The binder, an antibody Fv, covered a patch of loops, short strands and a bit of helix on a bacterial HNH nuclease domain-containing protein, where aromatic side chains lay among charged and polar ones. All structures and effects described here came from computer prediction, not from measurement.

Target sequence: MAFSEETIQQVWEKATPVAGNDPAVWRQDQCKAWIGRRFYGNRNSEYGWEIDHIVPVSKGGTDNLSNLRPLQWDNNASRQNDRLVCKITASGTHNTEK

Starting design: VH: EVQLQQSGPVLVKPGASVKISCKASGYGFSLLIIHWVRQSNGKSLEWIGRINGRNGETSYKHNFKDKASLTVDKSSSTAYMELHSLTSEDSAVYYCARTHFPYWGQGTTLTVSS VL: QAVVTQESALTTSPGETVTLTCRSSTGAITENSEVNWVQEKPDHLFTGLIAGTLDAFPGVPARFSGSLIGDKAALTITGAQTEDEAIYFCALQEGDVTVFGGGTKLTVL

Computed backbone of the complex, before any changes:
């Protein structure tokens, strides 16, 4: 899916800031995994993240910002049966498998 | 805690092959891209190659394509580097590191001596 | 194939600001380039500082920052400390390979 840079930034801003870290650079997804703003779409980084449709497009979900969330890419890939299963989470300053 | 634990130091004769291990603990191996780097005589670092822990895909620096073979064993969360046809010029400390290089293994000293 | 060039040595003092640079022979380093900065302390203790040219890893002391200066990547230490005495490498991702610079020995006196 190709989202505009504006949409990518707006979705990034939905991720959770972490005290002591620049929120323009580092945030956490819903699973509390670290994501890095500049690693959008990068599955070769543990900090890579993607935009997920909360309601899947196959079930009528739209590209409205309210239906979009940022997920670390392996958390995004772990979605089974329309349910988010958090595989990746933070351990200190890095990610680990839950 | 994330750790990369490498196999111990190795002393071999010219012409031998060795296999160095790098075991990841504290996270899922399927997320890992493991880079291999060597440092000779306490000087600059040479990147050897990388391997994707999920699918085994590799990339090598041109001059290491025939020197190194990278593999993974997902069941043990271990990456391996096999070095072939060793010469004294291959004596170095060999490191594994994860993508972006935030954490490194402790290094494996390889000495090739006649 | 790129050649990545760094200053061989720099000397600074505690409290001063020092900037290390990283240049590629194949073209300008831009914000879209992937340059990683790595610190080597005694006994081969390697630690990553900067990912993706600009972004200090979580938990890296705030005095370390990545930037661009002209066509080069830069690592700046604002208010250097004696424990910052180390060798600093930059690593440039170029296609599917990585190229390390020669390293900069930073002395803090």
């Amino acid at each position: 899916m190709a989202f505009s840079e504006e949409t990518i930034q707006q979705v990034w801003e939905k991720a959770t800031p972490v005290a002591g870290n620049d929120p323009a650079v580092w945030r956490q997804d819903q699973c509390k995994a670290w994501i890095g703003r500049r690693f959008y779409g990068n599955r070769n980084s543990e900090y890579g993240w993607e935009i997920d449709h909360i309601v899947p497009v196959s079930k009528g979900g739209t590209d409205n910002l309210s239906n979009l969330r940022p997920l670390q890419w392996d958390n995004n890939a772990s979605r089974q049966n329309d349910r988010l299963v958090c595989k990746i989470t933070a351990s200190g300053t890095h990610n680990t498998e839950k | 805690e994330v750790q990369l634990q490498q196999s111990g130091p190795v002393l071999v004769k010219p012409g031998a092959s060795v296999k160095i291990s790098c075991k990841a603990s504290g996270y899922g191996f399927s997320l890992l891209i493991i880079h291999w780097v060597r440092q000779s005589n306490g000087k600059s670092l040479e990147w050897i190659g990388r391997i994707n822990g999920r699918n085994g895909e590799t990339s090598y620096k041109h001059n290491f394509k025939d020197k190194a073979s990278l593999t993974v064993d997902k069941s043990s969360s271990t990456a391996y580097m096999e070095l072939h046809s060793l010469t004294s010029e291959d004596s170095a400390v060999y490191y594994c590191a994860r993508t972006h290089f935030p954490y490194w293994g402790q290094g494996t000293t390889l000495t090739v001596s006649s | 194939q790129a050649v990545v060039t760094q200053e061989s040595a720099l000397t600074t003092s505690p409290g001063e600001t020092v900037t290390l640079t990283c240049r590629s022979s194949t073209g300008a380093i831009t914000e879209n380039s992937e340059v990683n900065w790595v610190q080597e302390k005694p006994d081969h203790l390697f630690t990553g500082l900067i990912a993706g040219t600009l972004d200090a890893f979580p938990g890296v002391p705030a005095r370390f920052s990545g930037s661009l200066i002209g066509d080069k990547a830069a690592l700046t230490i604002t208010g250097a400390q004696t424990e910052d005495e180390a060798i600093y490498f930059c690593a440039l991702q170029e296609g599917d390979v990585t190229v390390f610079g020669g390293g900069t020995k930073l002395t803090v006196l």

Binder residues carry the prefix H: (heavy chain) or L: (light chain), and unprefixed residues are the target's. Numbering is sequential along each chain. Each variant was made from the current lead, at first the starting design, and compared with it.

## Variant 1

In H:L31I + H:I33H + L:A56S, the old H:Leu31 lay against Trp73, Asp74 and Ile88, H:Ile33 against Asn44, and L:Ala56 made a backbone hydrogen bond to Trp26. The binder bearing these mutations was predicted to perform like the current lead, which was kept. H:Ile31 shifted toward Ile88 and Asn95, H:His33 only grazed Asn44, and L:Ser56 kept the backbone bond. Gains and losses elsewhere may have cancelled.

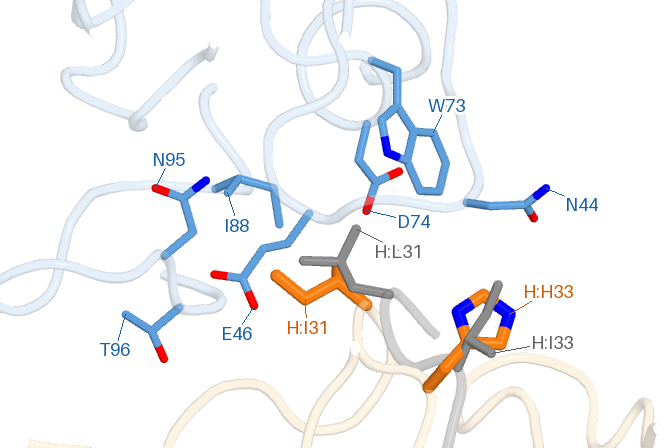
H:L31I and H:I33H near Asn44, Trp73 and Ile88, with old side chains gray, new ones orange and target residues blue. Dashes in these pictures mark polar contacts in a single prediction; the discussion ignores those that don't recur across predictions.

## Variant 2

H:G28L added a side chain to a CDR-H1 glycine whose backbone bonded to Glu97. The binder ended up with about the same predicted binding. H:Leu28 rested against Lys87 and Glu97 instead, charged neighbors that probably offered a hydrophobic group little.

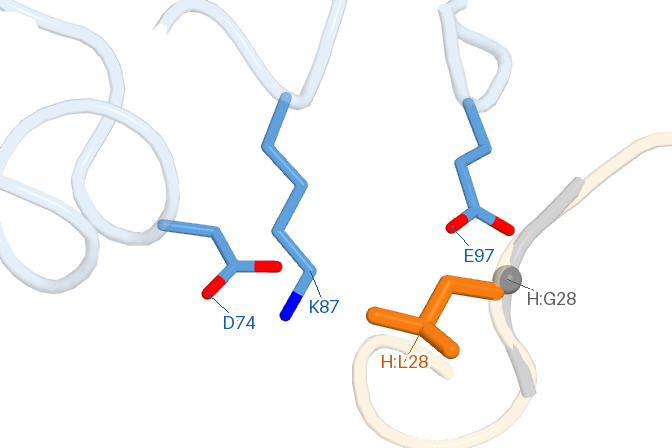
H:G28L with Asp74, Lys87 and Glu97.

## Variant 3

L:D55E lengthened a CDR-L2 acid that touched Val25 and formed a salt bridge with Arg38. Once it was made, the modelled interaction was preserved. L:Glu55 kept both contacts, suggesting that either acid could reach the arginine.

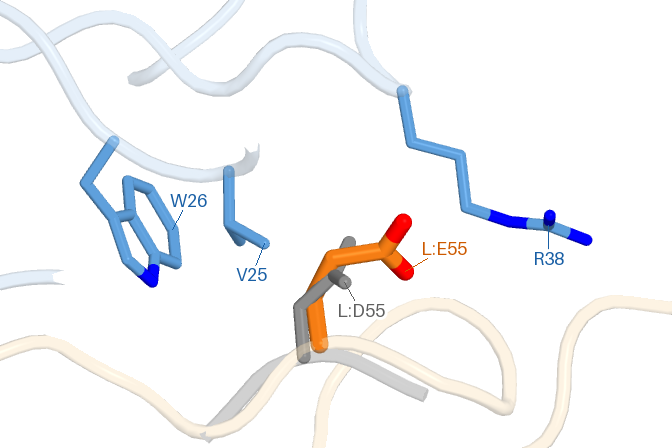
L:D55E with Val25, Trp26 and Arg38.

## Variant 4

H:G28T + H:R54Y + L:P58K changed the glycine bonded to Glu97, an arginine lying on Trp73, and a proline nestled against Trp26, Trp34 and Thr93. This binder was predicted to underperform the current lead, and it could not be placed reliably on the target. A charged lysine would plausibly suit the two tryptophans less than a proline ring, but no mutation was isolated.

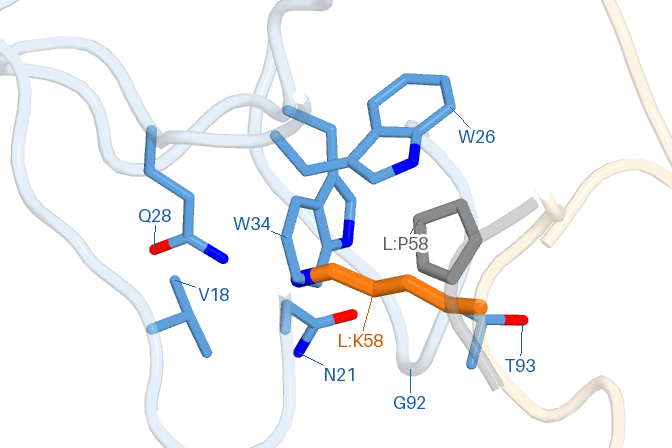
L:P58K, laid onto the earlier design's pose, with Trp26, Trp34 and Thr93.

## Variant 5

H:Y27N + L:T53F + L:A56I replaced a tyrosine resting on Thr96, a threonine at the fringe of Arg38, and the alanine bonded to Trp26. Predicted binding ended up about as before. H:Asn27 touched Glu97, L:Phe53 stayed marginal, and L:Ile56 retained the Trp26 bond, which ran through the backbone and so apparently needed no particular side chain.

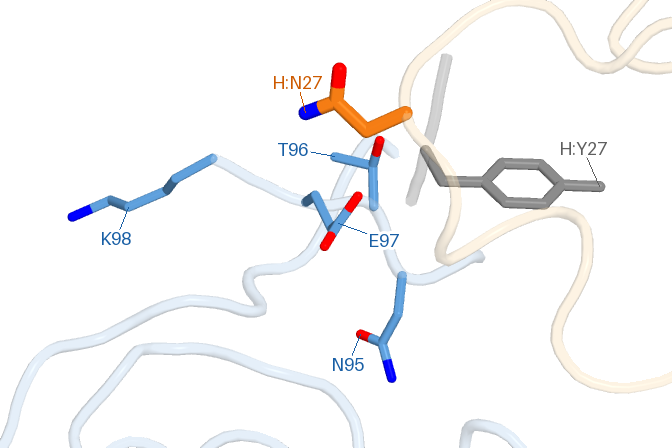
H:Y27N with Asn95, Thr96 and Glu97.

## Variant 6

H:R98H altered the CDR-H3 arginine that formed a salt bridge with Glu46. With it in place, the computed interaction was undermined, and no dependable pose emerged. Histidine is shorter and mostly neutral, so it probably could not sustain the charge pair.

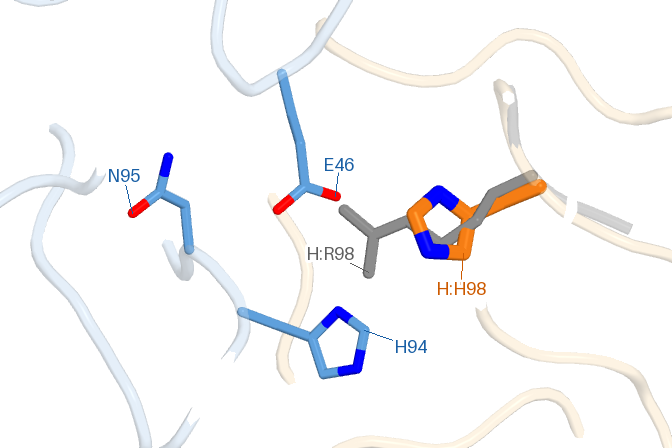
H:R98H with Glu46, His94 and Asn95.

## Variant 7

H:H100V replaced a CDR-H3 histidine that lay against Phe39 and Ser45 and hydrogen-bonded to the serine. The binder bearing it fell short of the current lead in the prediction, with its position left uncertain. Valine has neither a flat ring nor polar side-chain atoms, and this site may have favored both together.

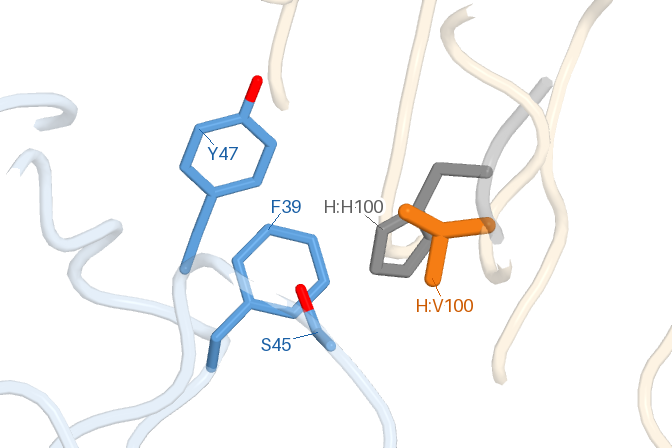
H:H100V with Phe39, Ser45 and Tyr47.

## Variant 8

L:L54Q put a polar residue where a CDR-L2 leucine leaned on Arg38. The binder was expected to bind about as well as before. L:Gln54 hardly reached Arg38, so the leucine's packing seemed to have contributed little.

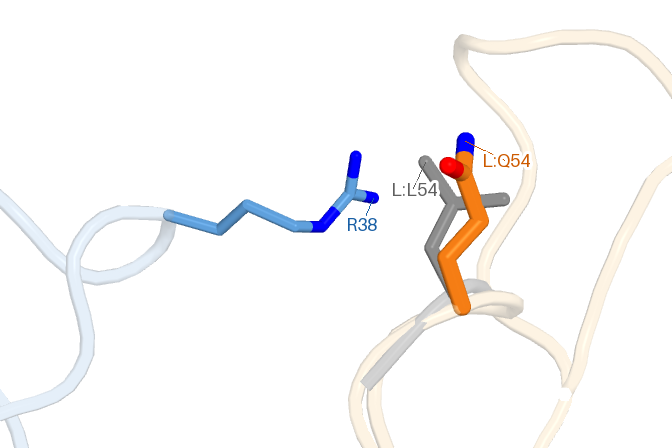
L:L54Q with Arg38.

## Variant 9

H:S30T + H:I33V + L:F57L changed a serine hydrogen-bonded to Lys87, the isoleucine on Asn44, and a phenylalanine against Tyr47. Once these were made, the predicted interaction held at the lead's level. The substitutions were conservative, but the pose was too uncertain to show which contacts survived.

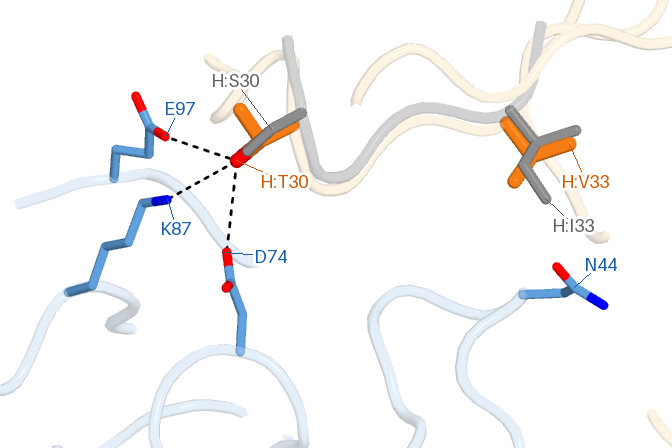
H:S30T and H:I33V with Asn44, Lys87 and Glu97.

## Variant 10

H:T99D + L:S33R + L:T53K put charges at the margins, where H:Thr99 brushed Asn44 and Ser45 and the two light-chain residues brushed Arg38. This binder performed like the current lead in the model. None of the new side chains engaged the target closely. H:His100 lost its contacts with Ser45, suggesting that this hydrogen bond alone did not explain the histidine's value.

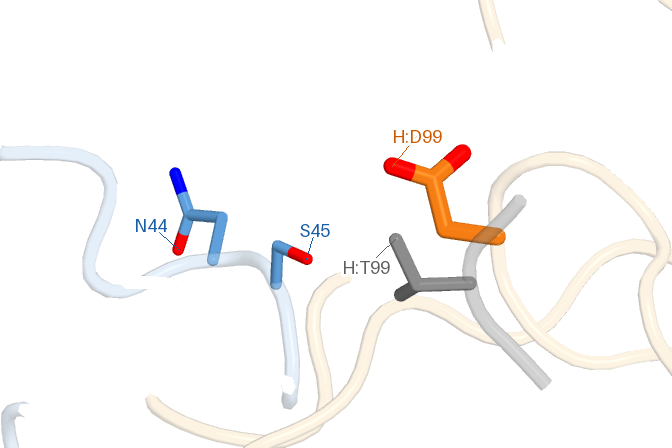
H:T99D with Asn44 and Ser45.

## Variant 11

H:G26S + H:H100F + L:P58N replaced a glycine whose backbone bonded to Thr96, the histidine on Phe39 and Ser45, and the proline against the tryptophans. Predicted binding ended up worse, without a trustworthy pose. Positions H:100 and L:58 had both been changed in earlier setbacks, so either could have been responsible.

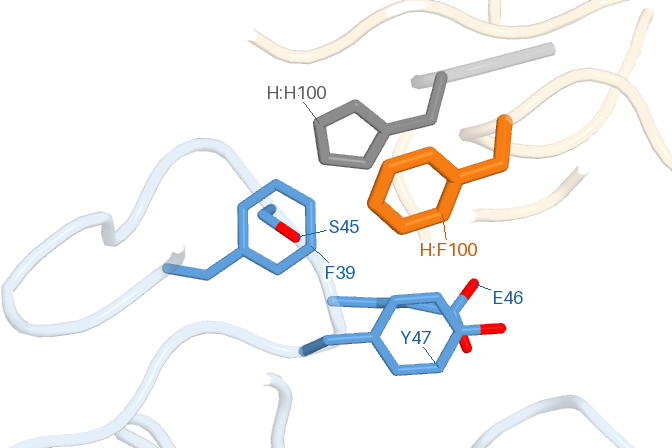
H:H100F with Phe39, Ser45 and Tyr47.

## Variant 12

H:Y27S + H:G28N + H:S30G rewrote CDR-H1 residues that contacted Thr96, Glu97 and Lys87, respectively. The modelled interaction was preserved. H:Ser27 and H:Asn28 only skimmed the target and H:Gly30 had no consistent contact, so this stretch probably carried little of the interface.

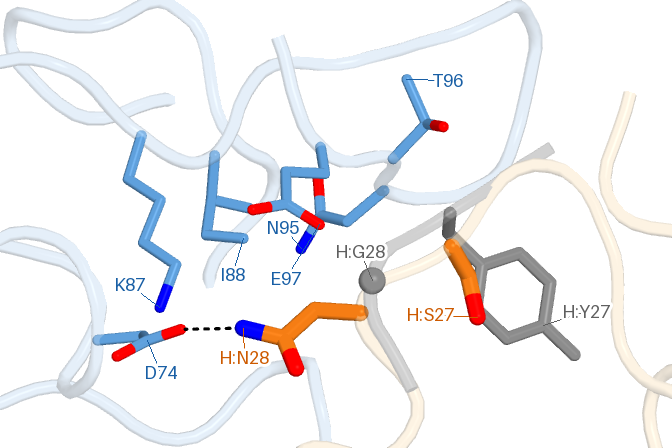
H:Y27S and H:G28N with Lys87, Thr96 and Glu97.

## Variant 13

H:R54F placed an aromatic ring where the CDR-H2 arginine lay on Trp73. The binder bearing it was predicted to match the current lead, which again stayed. Its pose was unresolved, so whether the phenylalanine took over that packing remained unknown.

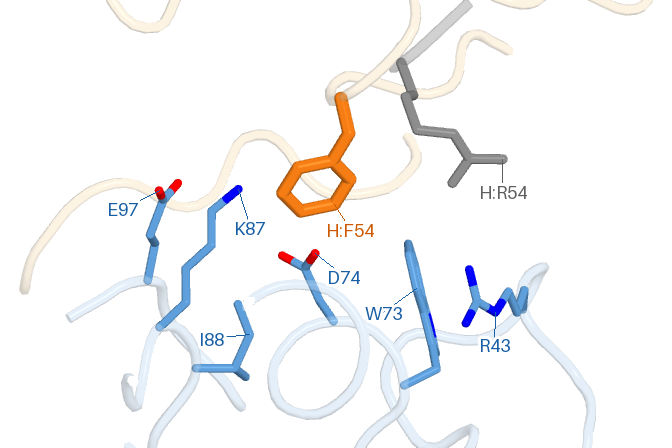
H:R54F with Trp73, Asp74 and Lys87.

## Variant 14

H:P102R replaced a CDR-H3 proline that had no lasting contact with the target. The binder ended up with far better predicted binding and became the current lead. H:Arg102 hydrogen-bonded to Tyr47 and to both the side chain and backbone of Thr93. H:His100 gained packing on Tyr47, while H:Tyr103 gave up its bond to Thr93 and its packing on His94. The long arginine, rich in hydrogen-bond donors, probably succeeded by bridging two target loops from a previously idle position.

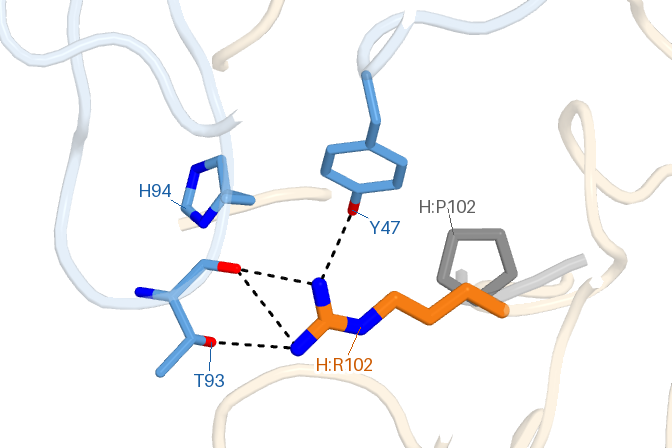
H:P102R with Tyr47, Thr93 and His94.

## Variant 15

H:G28L + H:R98P + L:A56M changed a glycine now just grazing Glu97, the arginine paired with Glu46, and the alanine bonded to Trp26. Once they were made, the predicted interaction weakened, and the lead was retained. H:Leu28 touched Glu97 and L:Met56 kept the backbone bond, but H:Pro98 made no regular contact. The missing salt bridge was the likeliest cause, since H:G28L alone had been neutral and H:R98H alone harmful.

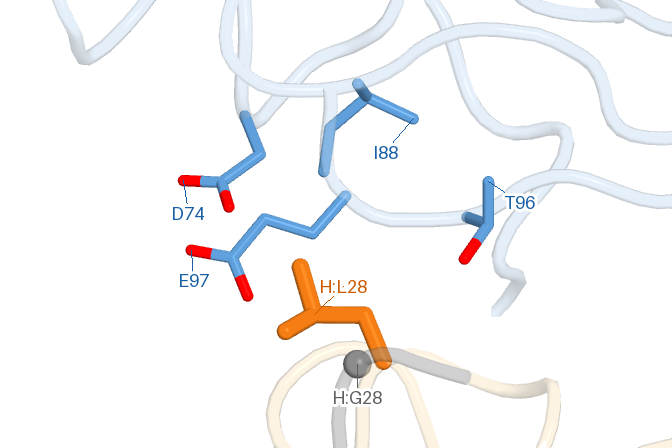
H:G28L with Asp74, Thr96 and Glu97.

## Variant 16

In H:L31I + L:E31D + L:V97R, the old H:Leu31 lay against Glu46, Trp73 and Ile88, L:Glu31 had a backbone bond to Arg38, and L:Val97 in CDR-L3 had no stable target contact. This binder was predicted to outperform the current lead and replaced it. H:Ile31 added Asp74 to its neighbors, L:Asp31 loosened from Arg38, and L:Arg97 stayed unengaged. Elsewhere, H:Tyr103 regained His94 and L:Pro58 made a backbone bond to Thr93. A slightly closer overall fit may have helped, but no mutation could be credited, and H:L31I had also been part of a neutral variant.

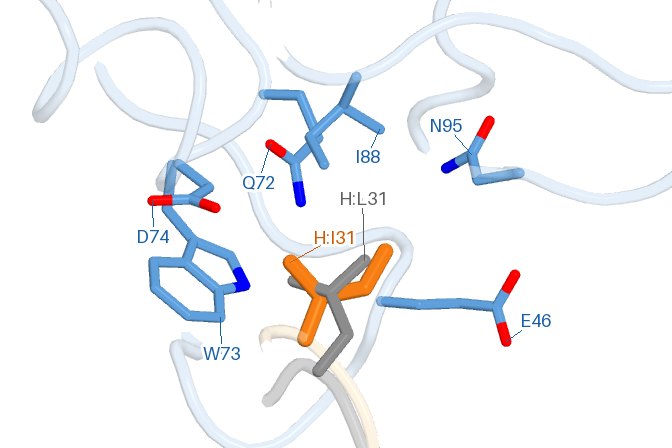
H:L31I with Glu46, Trp73, Asp74 and Ile88.

## Variant 17

H:L32K put a positive charge where a CDR-H1 leucine rested on Glu46. The binder ended up worse in predicted binding, so the mutation was dropped. H:Lys32 did form a salt bridge with Glu46, but H:Arg102 lost its packing on Thr93 and L:Pro58 its backbone bond there. Glu46 already had H:Arg98 as a partner, and a second charge may have added too little to offset those losses.

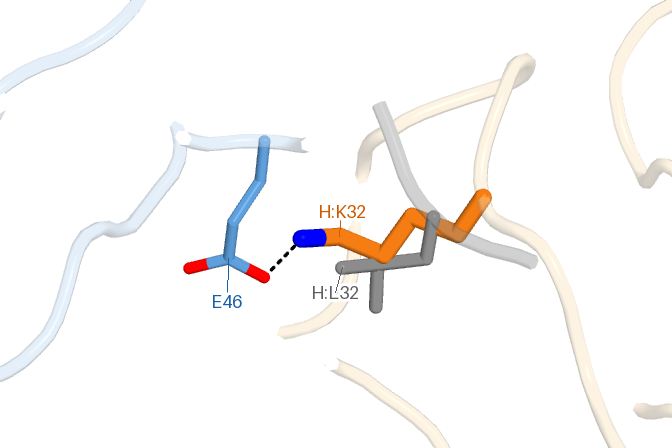
H:L32K with Glu46.

## Variant 18

H:I31Y + L:D55Q + L:F57L replaced the isoleucine among Glu46, Trp73, Asp74 and Ile88, the acid paired with Arg38, and the phenylalanine on Tyr47. The computed interaction was undermined, and the lead stood. H:Tyr31 left Trp73 and Asp74 for Asn95, Thr96 and Glu97. L:Gln55 traded the salt bridge for a hydrogen bond to the Arg38 backbone, and L:Leu57 touched Trp26 as well as Tyr47. The same Thr93 contacts were lost as in the previous variant. The bulkier tyrosine or the missing charge could have been at fault.

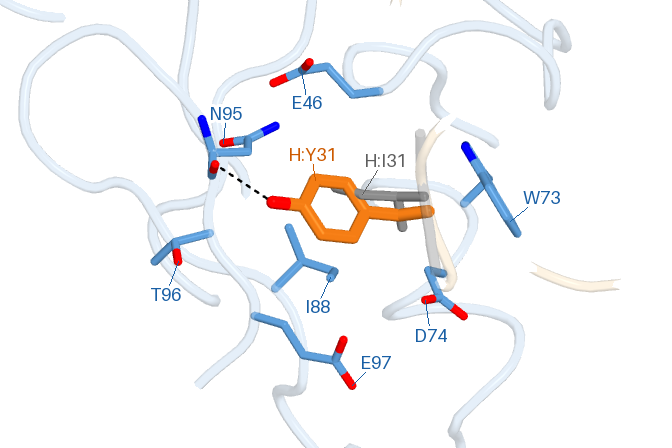
H:I31Y with Trp73, Ile88 and Asn95.

## The final design

The best design was variant 16, carrying H:L31I + H:P102R + L:E31D + L:V97R. It was predicted to bind far better than the start, with moderate confidence in the modelled interface.

Final design: VH: EVQLQQSGPVLVKPGASVKISCKASGYGFSILIIHWVRQSNGKSLEWIGRINGRNGETSYKHNFKDKASLTVDKSSSTAYMELHSLTSEDSAVYYCARTHFRYWGQGTTLTVSS VL: QAVVTQESALTTSPGETVTLTCRSSTGAITDNSEVNWVQEKPDHLFTGLIAGTLDAFPGVPARFSGSLIGDKAALTITGAQTEDEAIYFCALQEGDRTVFGGGTKLTVL

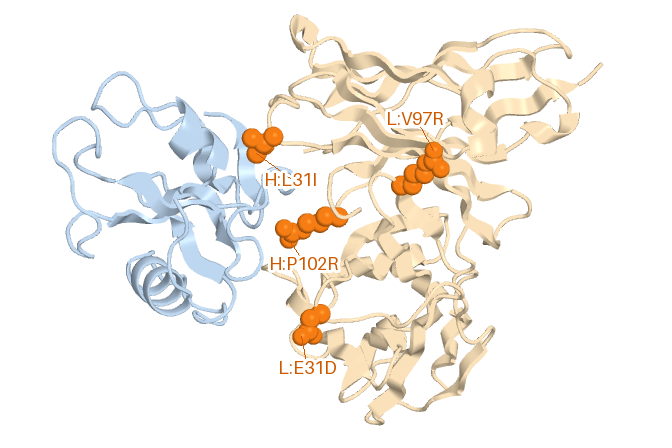
The whole final complex, with the target pale blue, the binder pale orange and side chains that differ from the start as orange spheres.

The predictions favored an interface carried by CDR-H3: arginine at H:102 to hydrogen-bond with Tyr47 and Thr93, arginine at H:98 to pair with Glu46, and histidine's polar ring at H:100 against Phe39, Ser45 and Tyr47. Leucine was preferred to lysine at H:32, beside Glu46. On less direct evidence, they also favored proline at L:58 against Trp26 and Trp34, an acid at L:55 facing Arg38, and a medium-sized aliphatic residue at H:31 near Trp73 and Ile88.

Positions H:27, H:28, H:30, L:53, L:54 and L:56 tolerated varied side chains with no predicted benefit. The changes to avoid were replacing H:Arg98 or H:His100, adding a second positive charge at Glu46, and gaining new contacts at the expense of those around Thr93.